Researcher: The target is a DUF2380 domain-containing protein from Paracoccaceae.

Target sequence: MRYLLPALWLSLASPAWADGLVIAPVKLLDTSHEARDQQAEHLHRQDLLAQVLAEEMPGTLLTRDEVAEACPRETTDCLVTLLRDRGGDRGLFIVVQKASTLILQAFASEVDLKGGKLIAHKELNFRGDNDESWRRAGVFLARQLRD

Starting minibinder sequence: DDIELVDYSGLSKEEFSKYMSSTIRNLIKNFLEELKEAAGKSPEKIKKIIEEYGSVLDIFIGIFIAFFKKNSS

Computed backbone of the complex, before any changes:
Amino acid sequence: MRYLLPALWLSLASPAWADGLVIAPVKLLDTSHEARDQQAEHLHRQDLLAQVLAEEMPGTLLTRDEVAEACPRETTDCLVTLLRDRGGDRGLFIVVQKASTLILQAFASEVDLKGGKLIAHKELNFRGDNDESWRRAGVFLARQLRD
Amino acid sequence: DDIELVDYSGLSKEEFSKYMSSTIRNLIKNFLEELKEAAGKSPEKIKKIIEEYGSVLDIFIGIFIAFFKKNSS
């Protein structure tokens, strides 16, 4: 028991302010040119991916409304400031590119918000523009980012 | 499983620059193709394309800059 207490001092000495992650809304670039308007489905999947990441890492989500109000042009400098204002030490930026209903690519970039330094940059390719595939991609991506 | 990971975290400055330059060029190419397809159609589609690609390109340029800060004191 005493040996666990010394090892846990760093954990116990780390109050609720330990290195916090704030996740920006997921961006989607749809180049599939499908005839049907899928805006609602795409917004849902963007939100689903962000929610999975927030649950699995964990992290705090920014909403699209918060971003639109504070950073209408969504410049990186404005976003970094906004994420820091929400208490973030690290920011996560996700861009998904949809080439077809079967080919999707996610770019994930984790940035140290204080110094503006890149912590990690990962590219994830997944198949299927449906809730299950996006959820699995999010779980997998979170696992990779936690390492 | 249908998931494939490519991790760019360990790339050299030269390799990352090559990767990011290629990625940004492809984003610009896709942007121009989307504008070309939207030409003469809905002004709302053109505005959406400009806003979405503008914000994404800014993010990728910011990531590119952040990479070089990672390697400096």

Modeller: All structures and outcomes here are computed, with each effect drawn from comparing predicted interfaces, not from measurement.

Researcher: What does E34L do in the binder's first helix?

Modeller: It is predicted to weaken binding. The glutamate rests against target T31 and H33 and hydrogen-bonds to H33, whereas leucine only grazes target D30 and H33. Its side chain cannot form hydrogen bonds, which probably makes it a poor partner for this polar loop.

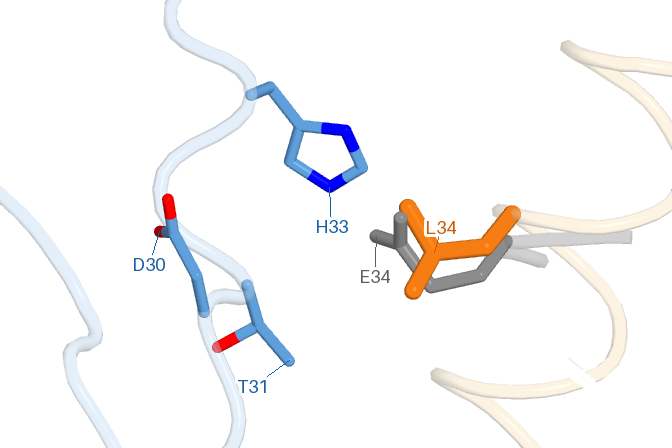
E34L beside target D30, T31 and H33, with the old side chain in gray, the new one in orange and target residues in blue. These views use one predicted model apiece and draw its polar contacts as dashes; a bond that most other predictions lack is treated as absent in the text.

Researcher: And E34D, which shortens the side chain but keeps the charge?

Modeller: It ranks about level with the starting design, which remains the baseline. Aspartate gives up the packing on target T31 and H33 but still hydrogen-bonds to H33. Taken with leucine, this suggests that the bond matters more than side-chain length.

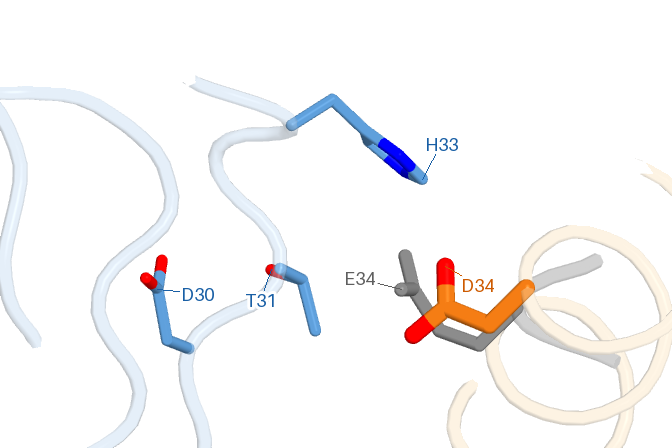
E34D with target D30, T31 and H33.

Researcher: What about D2E, at the binder's N-terminus?

Modeller: Predicted binding is essentially unchanged. Aspartate merely brushes target N125, F126 and R127. The longer glutamate settles against R127, but that contact apparently adds little.

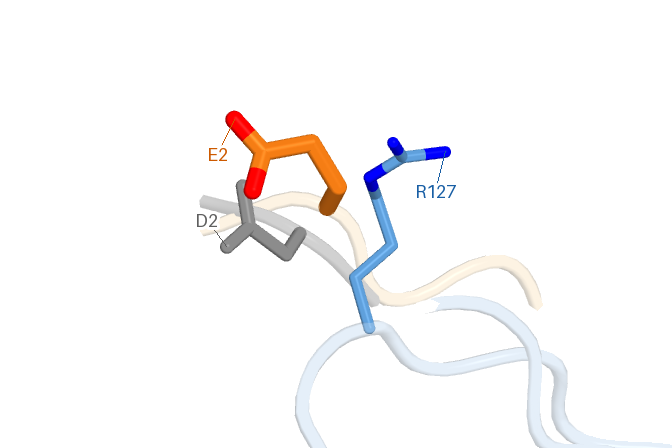
D2E next to target R127.

Researcher: How does E52R fare, reversing a charge in the second helix?

Modeller: It underperforms in silico. Glutamate hardly reaches target L28 and L29, while arginine lies against L29. Elsewhere, binder D1 gains a salt bridge to target R136, but binder L5, T23 and E34 lose contacts with target F140, F107 and H33, respectively. Those losses may outweigh the gains, though the local contacts offer no explanation.

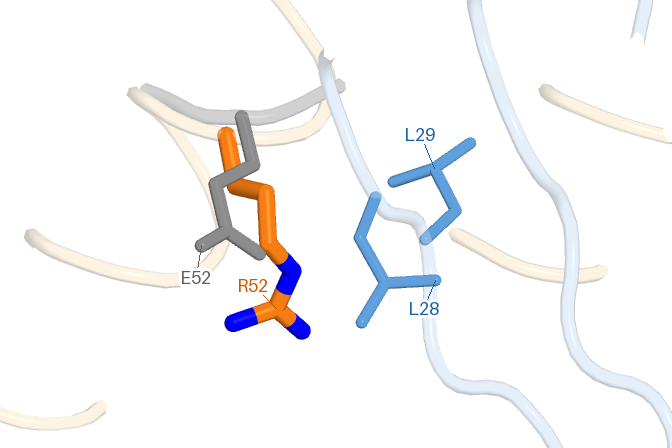
E52R alongside target L28 and L29.

Researcher: What happens with A66M, further along that helix?

Modeller: It is predicted to strengthen binding and becomes the baseline. Alanine sits against target K117 and L118, with a backbone hydrogen bond to L118. Methionine gives up the L118 contacts, keeps K117 and extends to target V111 and G116, while binder K70 comes to rest on K117. The long, flexible, nonpolar side chain probably covers surface that alanine cannot reach.

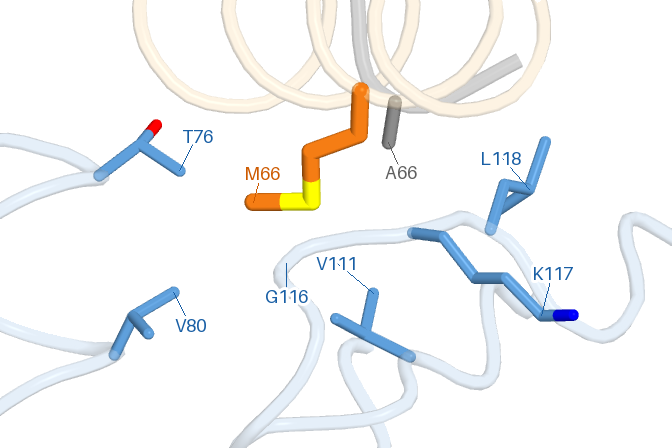
A66M among target T76, V80, V111, G116, K117 and L118.

Researcher: With M66 in place, what does D58Y do in the same helix?

Modeller: It performs much like the baseline in silico. Aspartate lies against target T75 and hydrogen-bonds to T76 through both side chain and backbone. Tyrosine preserves the packing and the bond from its own backbone, so the side-chain bonds look dispensable.

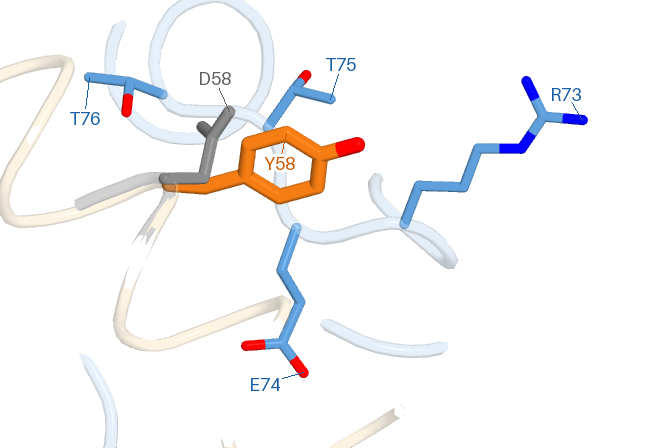
D58Y by target R73, E74, T75 and T76.

Researcher: And S9I, in the loop after the binder's strand?

Modeller: It is predicted to diminish binding sharply. Serine hydrogen-bonds to the backbone of target H121. Isoleucine presses on target A120 and K122 instead, and binder Y19 loses its own bond to H121. A bulky, branched group with no hydroxyl probably fits badly against this strand edge.

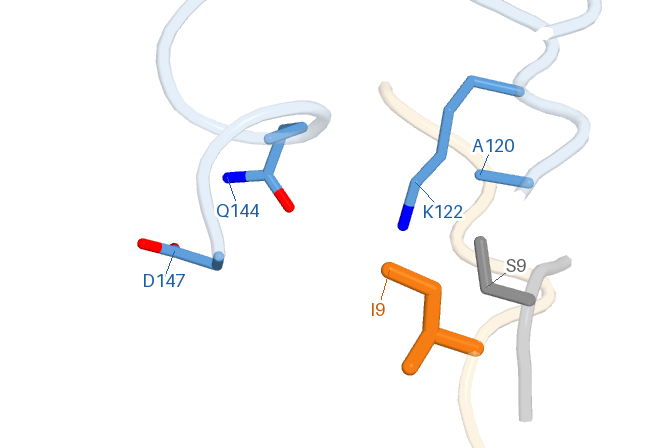
S9I near target A120, K122, Q144 and D147, with the old binder superposed on the new pose.

Researcher: What does the model make of F16Q, in the first helix?

Modeller: That variant is far less likely to bind, by the model. Phenylalanine lies against target L118 and H121, while glutamine scarcely meets L118. Binder Y8 and Y19 also lose hydrogen bonds to H121. The ring may support this whole cluster in a way that a flexible, polar side chain cannot.

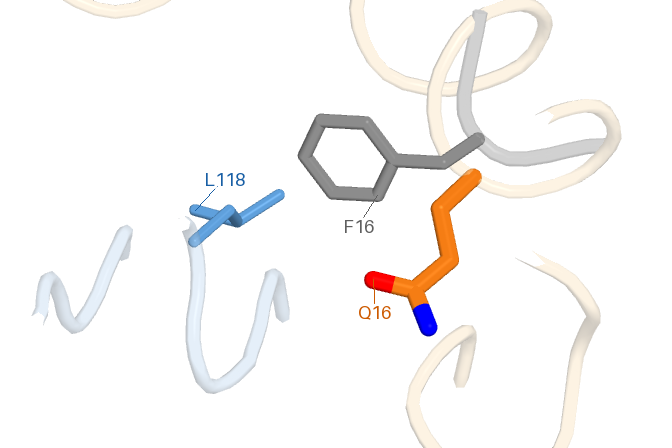
F16Q and target L118, with the old binder superposed on the new pose.

Researcher: What about F16L, which keeps the position hydrophobic?

Modeller: It ranks far worse than the baseline too. Leucine holds on to target L118 but not H121, and the same bonds from binder Y8 and Y19 disappear, although binder M20 and T23 pick up H121 contacts. Hydrophobicity alone seems insufficient, and the ring's size and flat shape probably matter.

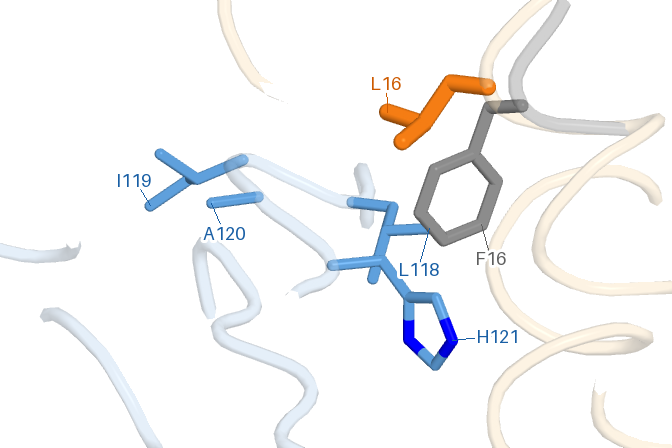
F16L with target L118, I119, A120 and H121, the old binder overlaid on the new pose.

Researcher: Back in the second helix, what does D58A do?

Modeller: It leaves predicted binding about where it was. Alanine drops the packing on target T75 and the side-chain bonds to T76, keeping only the bond from its own backbone. Aspartate, tyrosine and alanine all share that bond, which may explain the tolerance here.

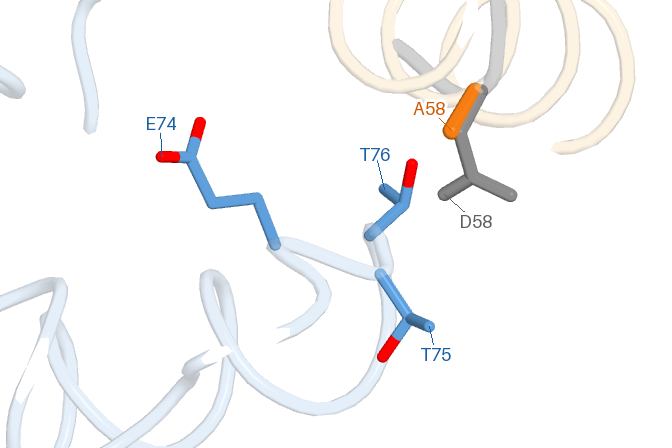
D58A beside target E74, T75 and T76.

Researcher: And K70L, in the binder's C-terminal loop?

Modeller: It ranks about the same. Lysine and leucine both lean on target K117. The contact probably uses the hydrocarbon part of either side chain, and removing a positive charge beside the target's lysine brings no evident benefit.

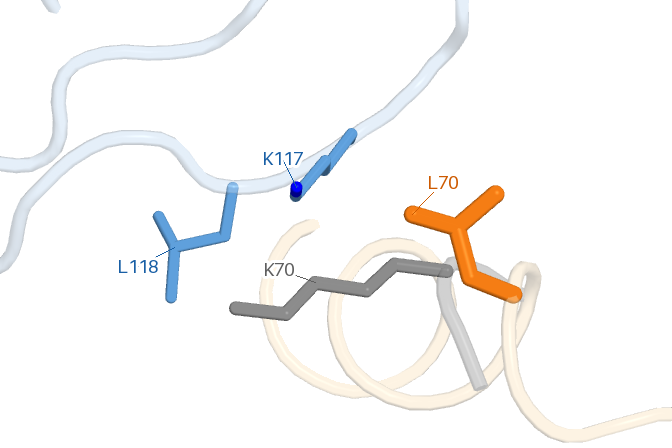
K70L next to target K117 and L118.

Researcher: How does Y8E fare, just past the binder's strand?

Modeller: It is predicted to weaken binding greatly. Tyrosine lies across target H121 and E123, hydrogen-bonds to E123 and pairs its backbone with H121. Glutamate exchanges all of this for a salt bridge to target K122, while binder D7 loses its bridge to that lysine. The variant seems to sacrifice an aromatic anchor merely to swap one ion pair for another.

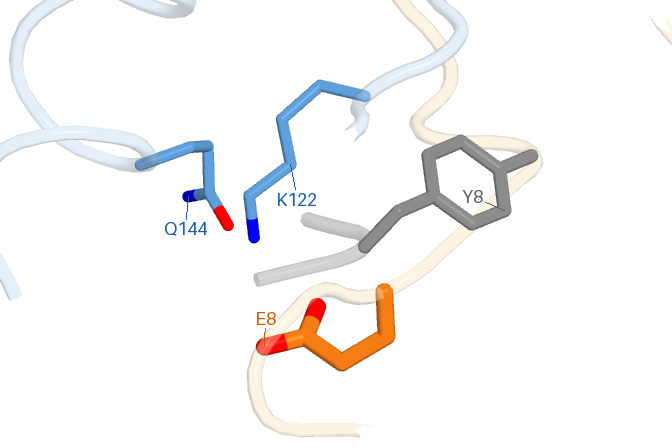
Y8E near target K122 and Q144, with the old binder superposed on the new pose.

Researcher: What about S9V in that loop?

Modeller: It underperforms in silico, though less severely than S9I. Valine touches target A120 but cannot reproduce serine's bond to the H121 backbone. Both replacements lack the hydroxyl, and the larger one fares worse, which suggests a need for something small and polar.

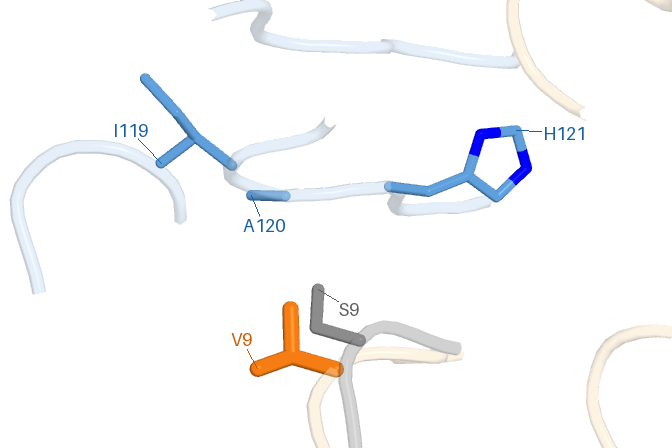
S9V alongside target I119, A120 and H121.

Researcher: What does Y19H change in the first helix?

Modeller: Predicted binding hardly moves. Tyrosine packs against target H121 and hydrogen-bonds to it, while histidine makes both kinds of contact with target E123. One polar ring can apparently stand in for another. Binder Y8 also loses its backbone bond to H121, so that loss alone probably does not explain the F16 results.

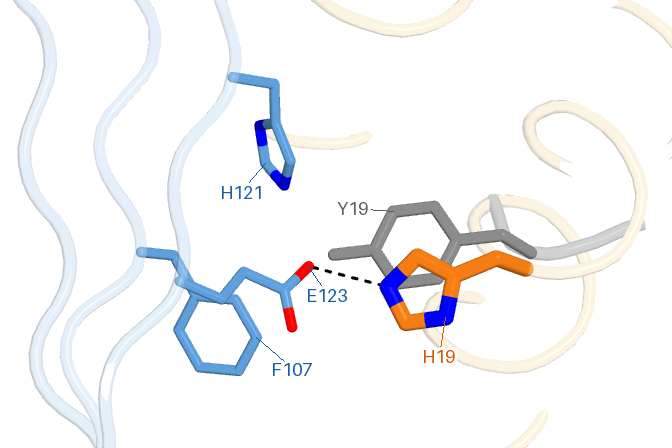
Y19H among target F107, H121 and E123.

Researcher: And D7Y, within the binder's strand?

Modeller: It ranks much worse. Aspartate forms a salt bridge with target K122, whereas tyrosine lies against target E123 and pairs with its backbone. Binder Y8 loses its packing on target H121 and its bond to E123. Removing the charge seems to unsettle the neighbouring anchor.

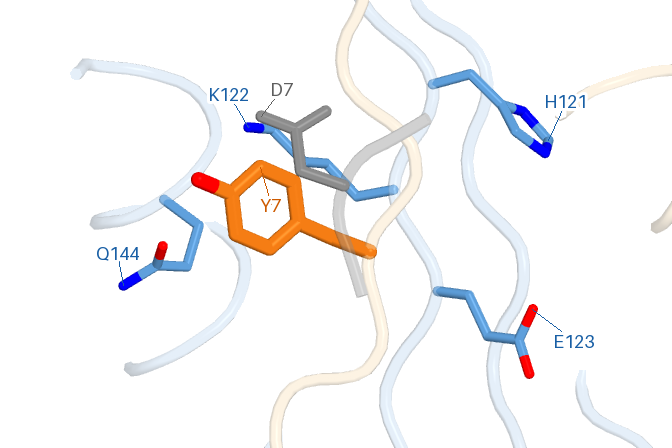
D7Y with target H121, K122, E123 and Q144, the old binder overlaid on the new pose.

Researcher: What happens with D7G, which removes the side chain?

Modeller: It is less likely to bind, by the model, though the drop is smaller than with tyrosine. Glycine also pairs with the backbone of target E123, the K122 salt bridge is gone, and binder Y8 again loses its bond to E123. The missing carboxylate is the likely shared cause, with tyrosine's bulk perhaps adding to the cost.

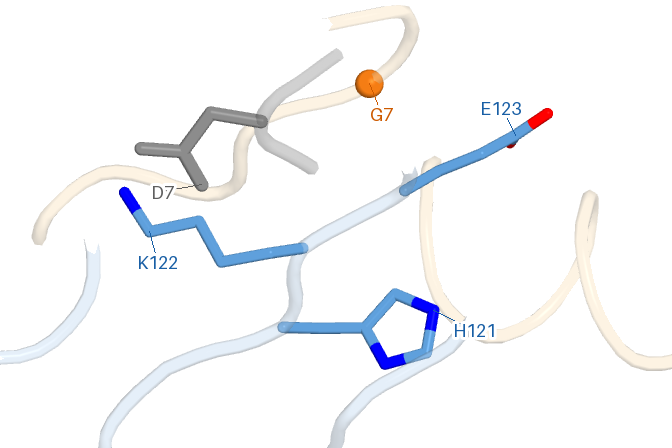
D7G by target H121, K122 and E123.

Researcher: How does I59N fare in the second helix?

Modeller: It is predicted to boost binding and is carried forward. Isoleucine offers just a backbone hydrogen bond to target T76. Asparagine keeps that and adds bonds to target K27, T76 and the backbone of E74. Its amide can both donate and accept, which probably suits this polar site. Binder M66 also gains a backbone bond to target L118.

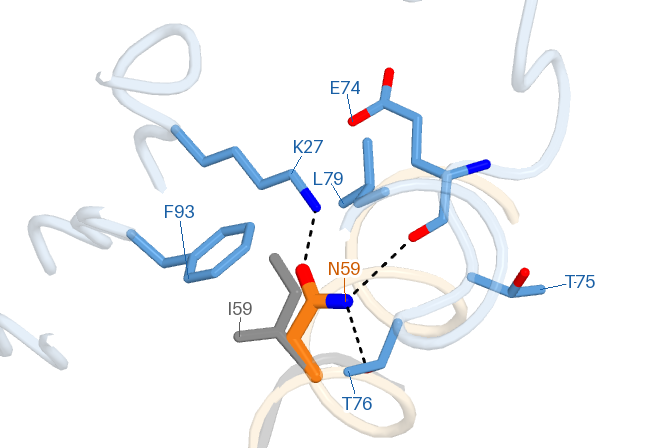
I59N surrounded by target K27, E74, T75, T76, L79 and F93.

Researcher: Which design comes out best overall?

Modeller: A66M+I59N, which outperforms the starting design in silico and has a confidently predicted interface.

Final sequence: DDIELVDYSGLSKEEFSKYMSSTIRNLIKNFLEELKEAAGKSPEKIKKIIEEYGSVLDNFIGIFIMFFKKNSS

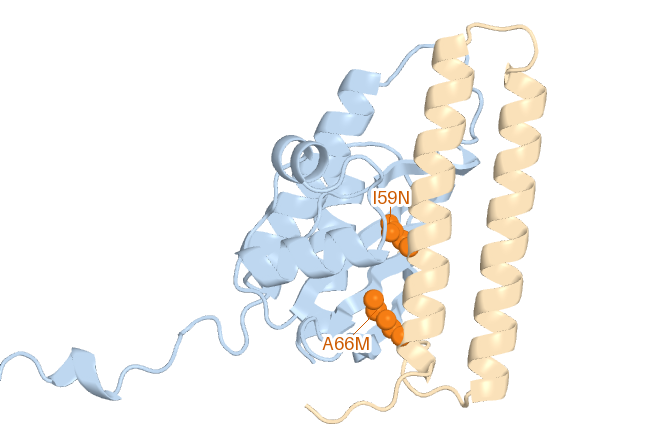
The whole final complex, with the target in pale blue, the binder in pale orange and side chains that differ from the start as orange spheres.

Researcher: So what does this target want from a binder?

Modeller: The predictions favor a short binder strand paired with the target's H121 to N125 edge, and the positions around it are the most sensitive of those tried. They favor an acid at binder position 7 for target K122, tyrosine at 8 across H121 and E123, a small hydroxyl at 9 for the H121 backbone, and an aromatic ring at 16 over L118 and H121.

Further out, they favor an acidic hydrogen-bonding partner at binder position 34 for target H33, an amide at 59 among K27, E74 and T76, and a long nonpolar side chain at 66 reaching V111. Binder I3, L5, F60 and I63 supply hydrophobic packing in the model, but no variant tests them. Binder positions 2, 19, 58 and 70 tolerate the substitutions tried.

The predictions argue against removing the charge at binder position 7, replacing the rings at 8 or 16 with non-aromatic side chains, putting branched hydrophobic residues at 9 or 34, and placing arginine at 52.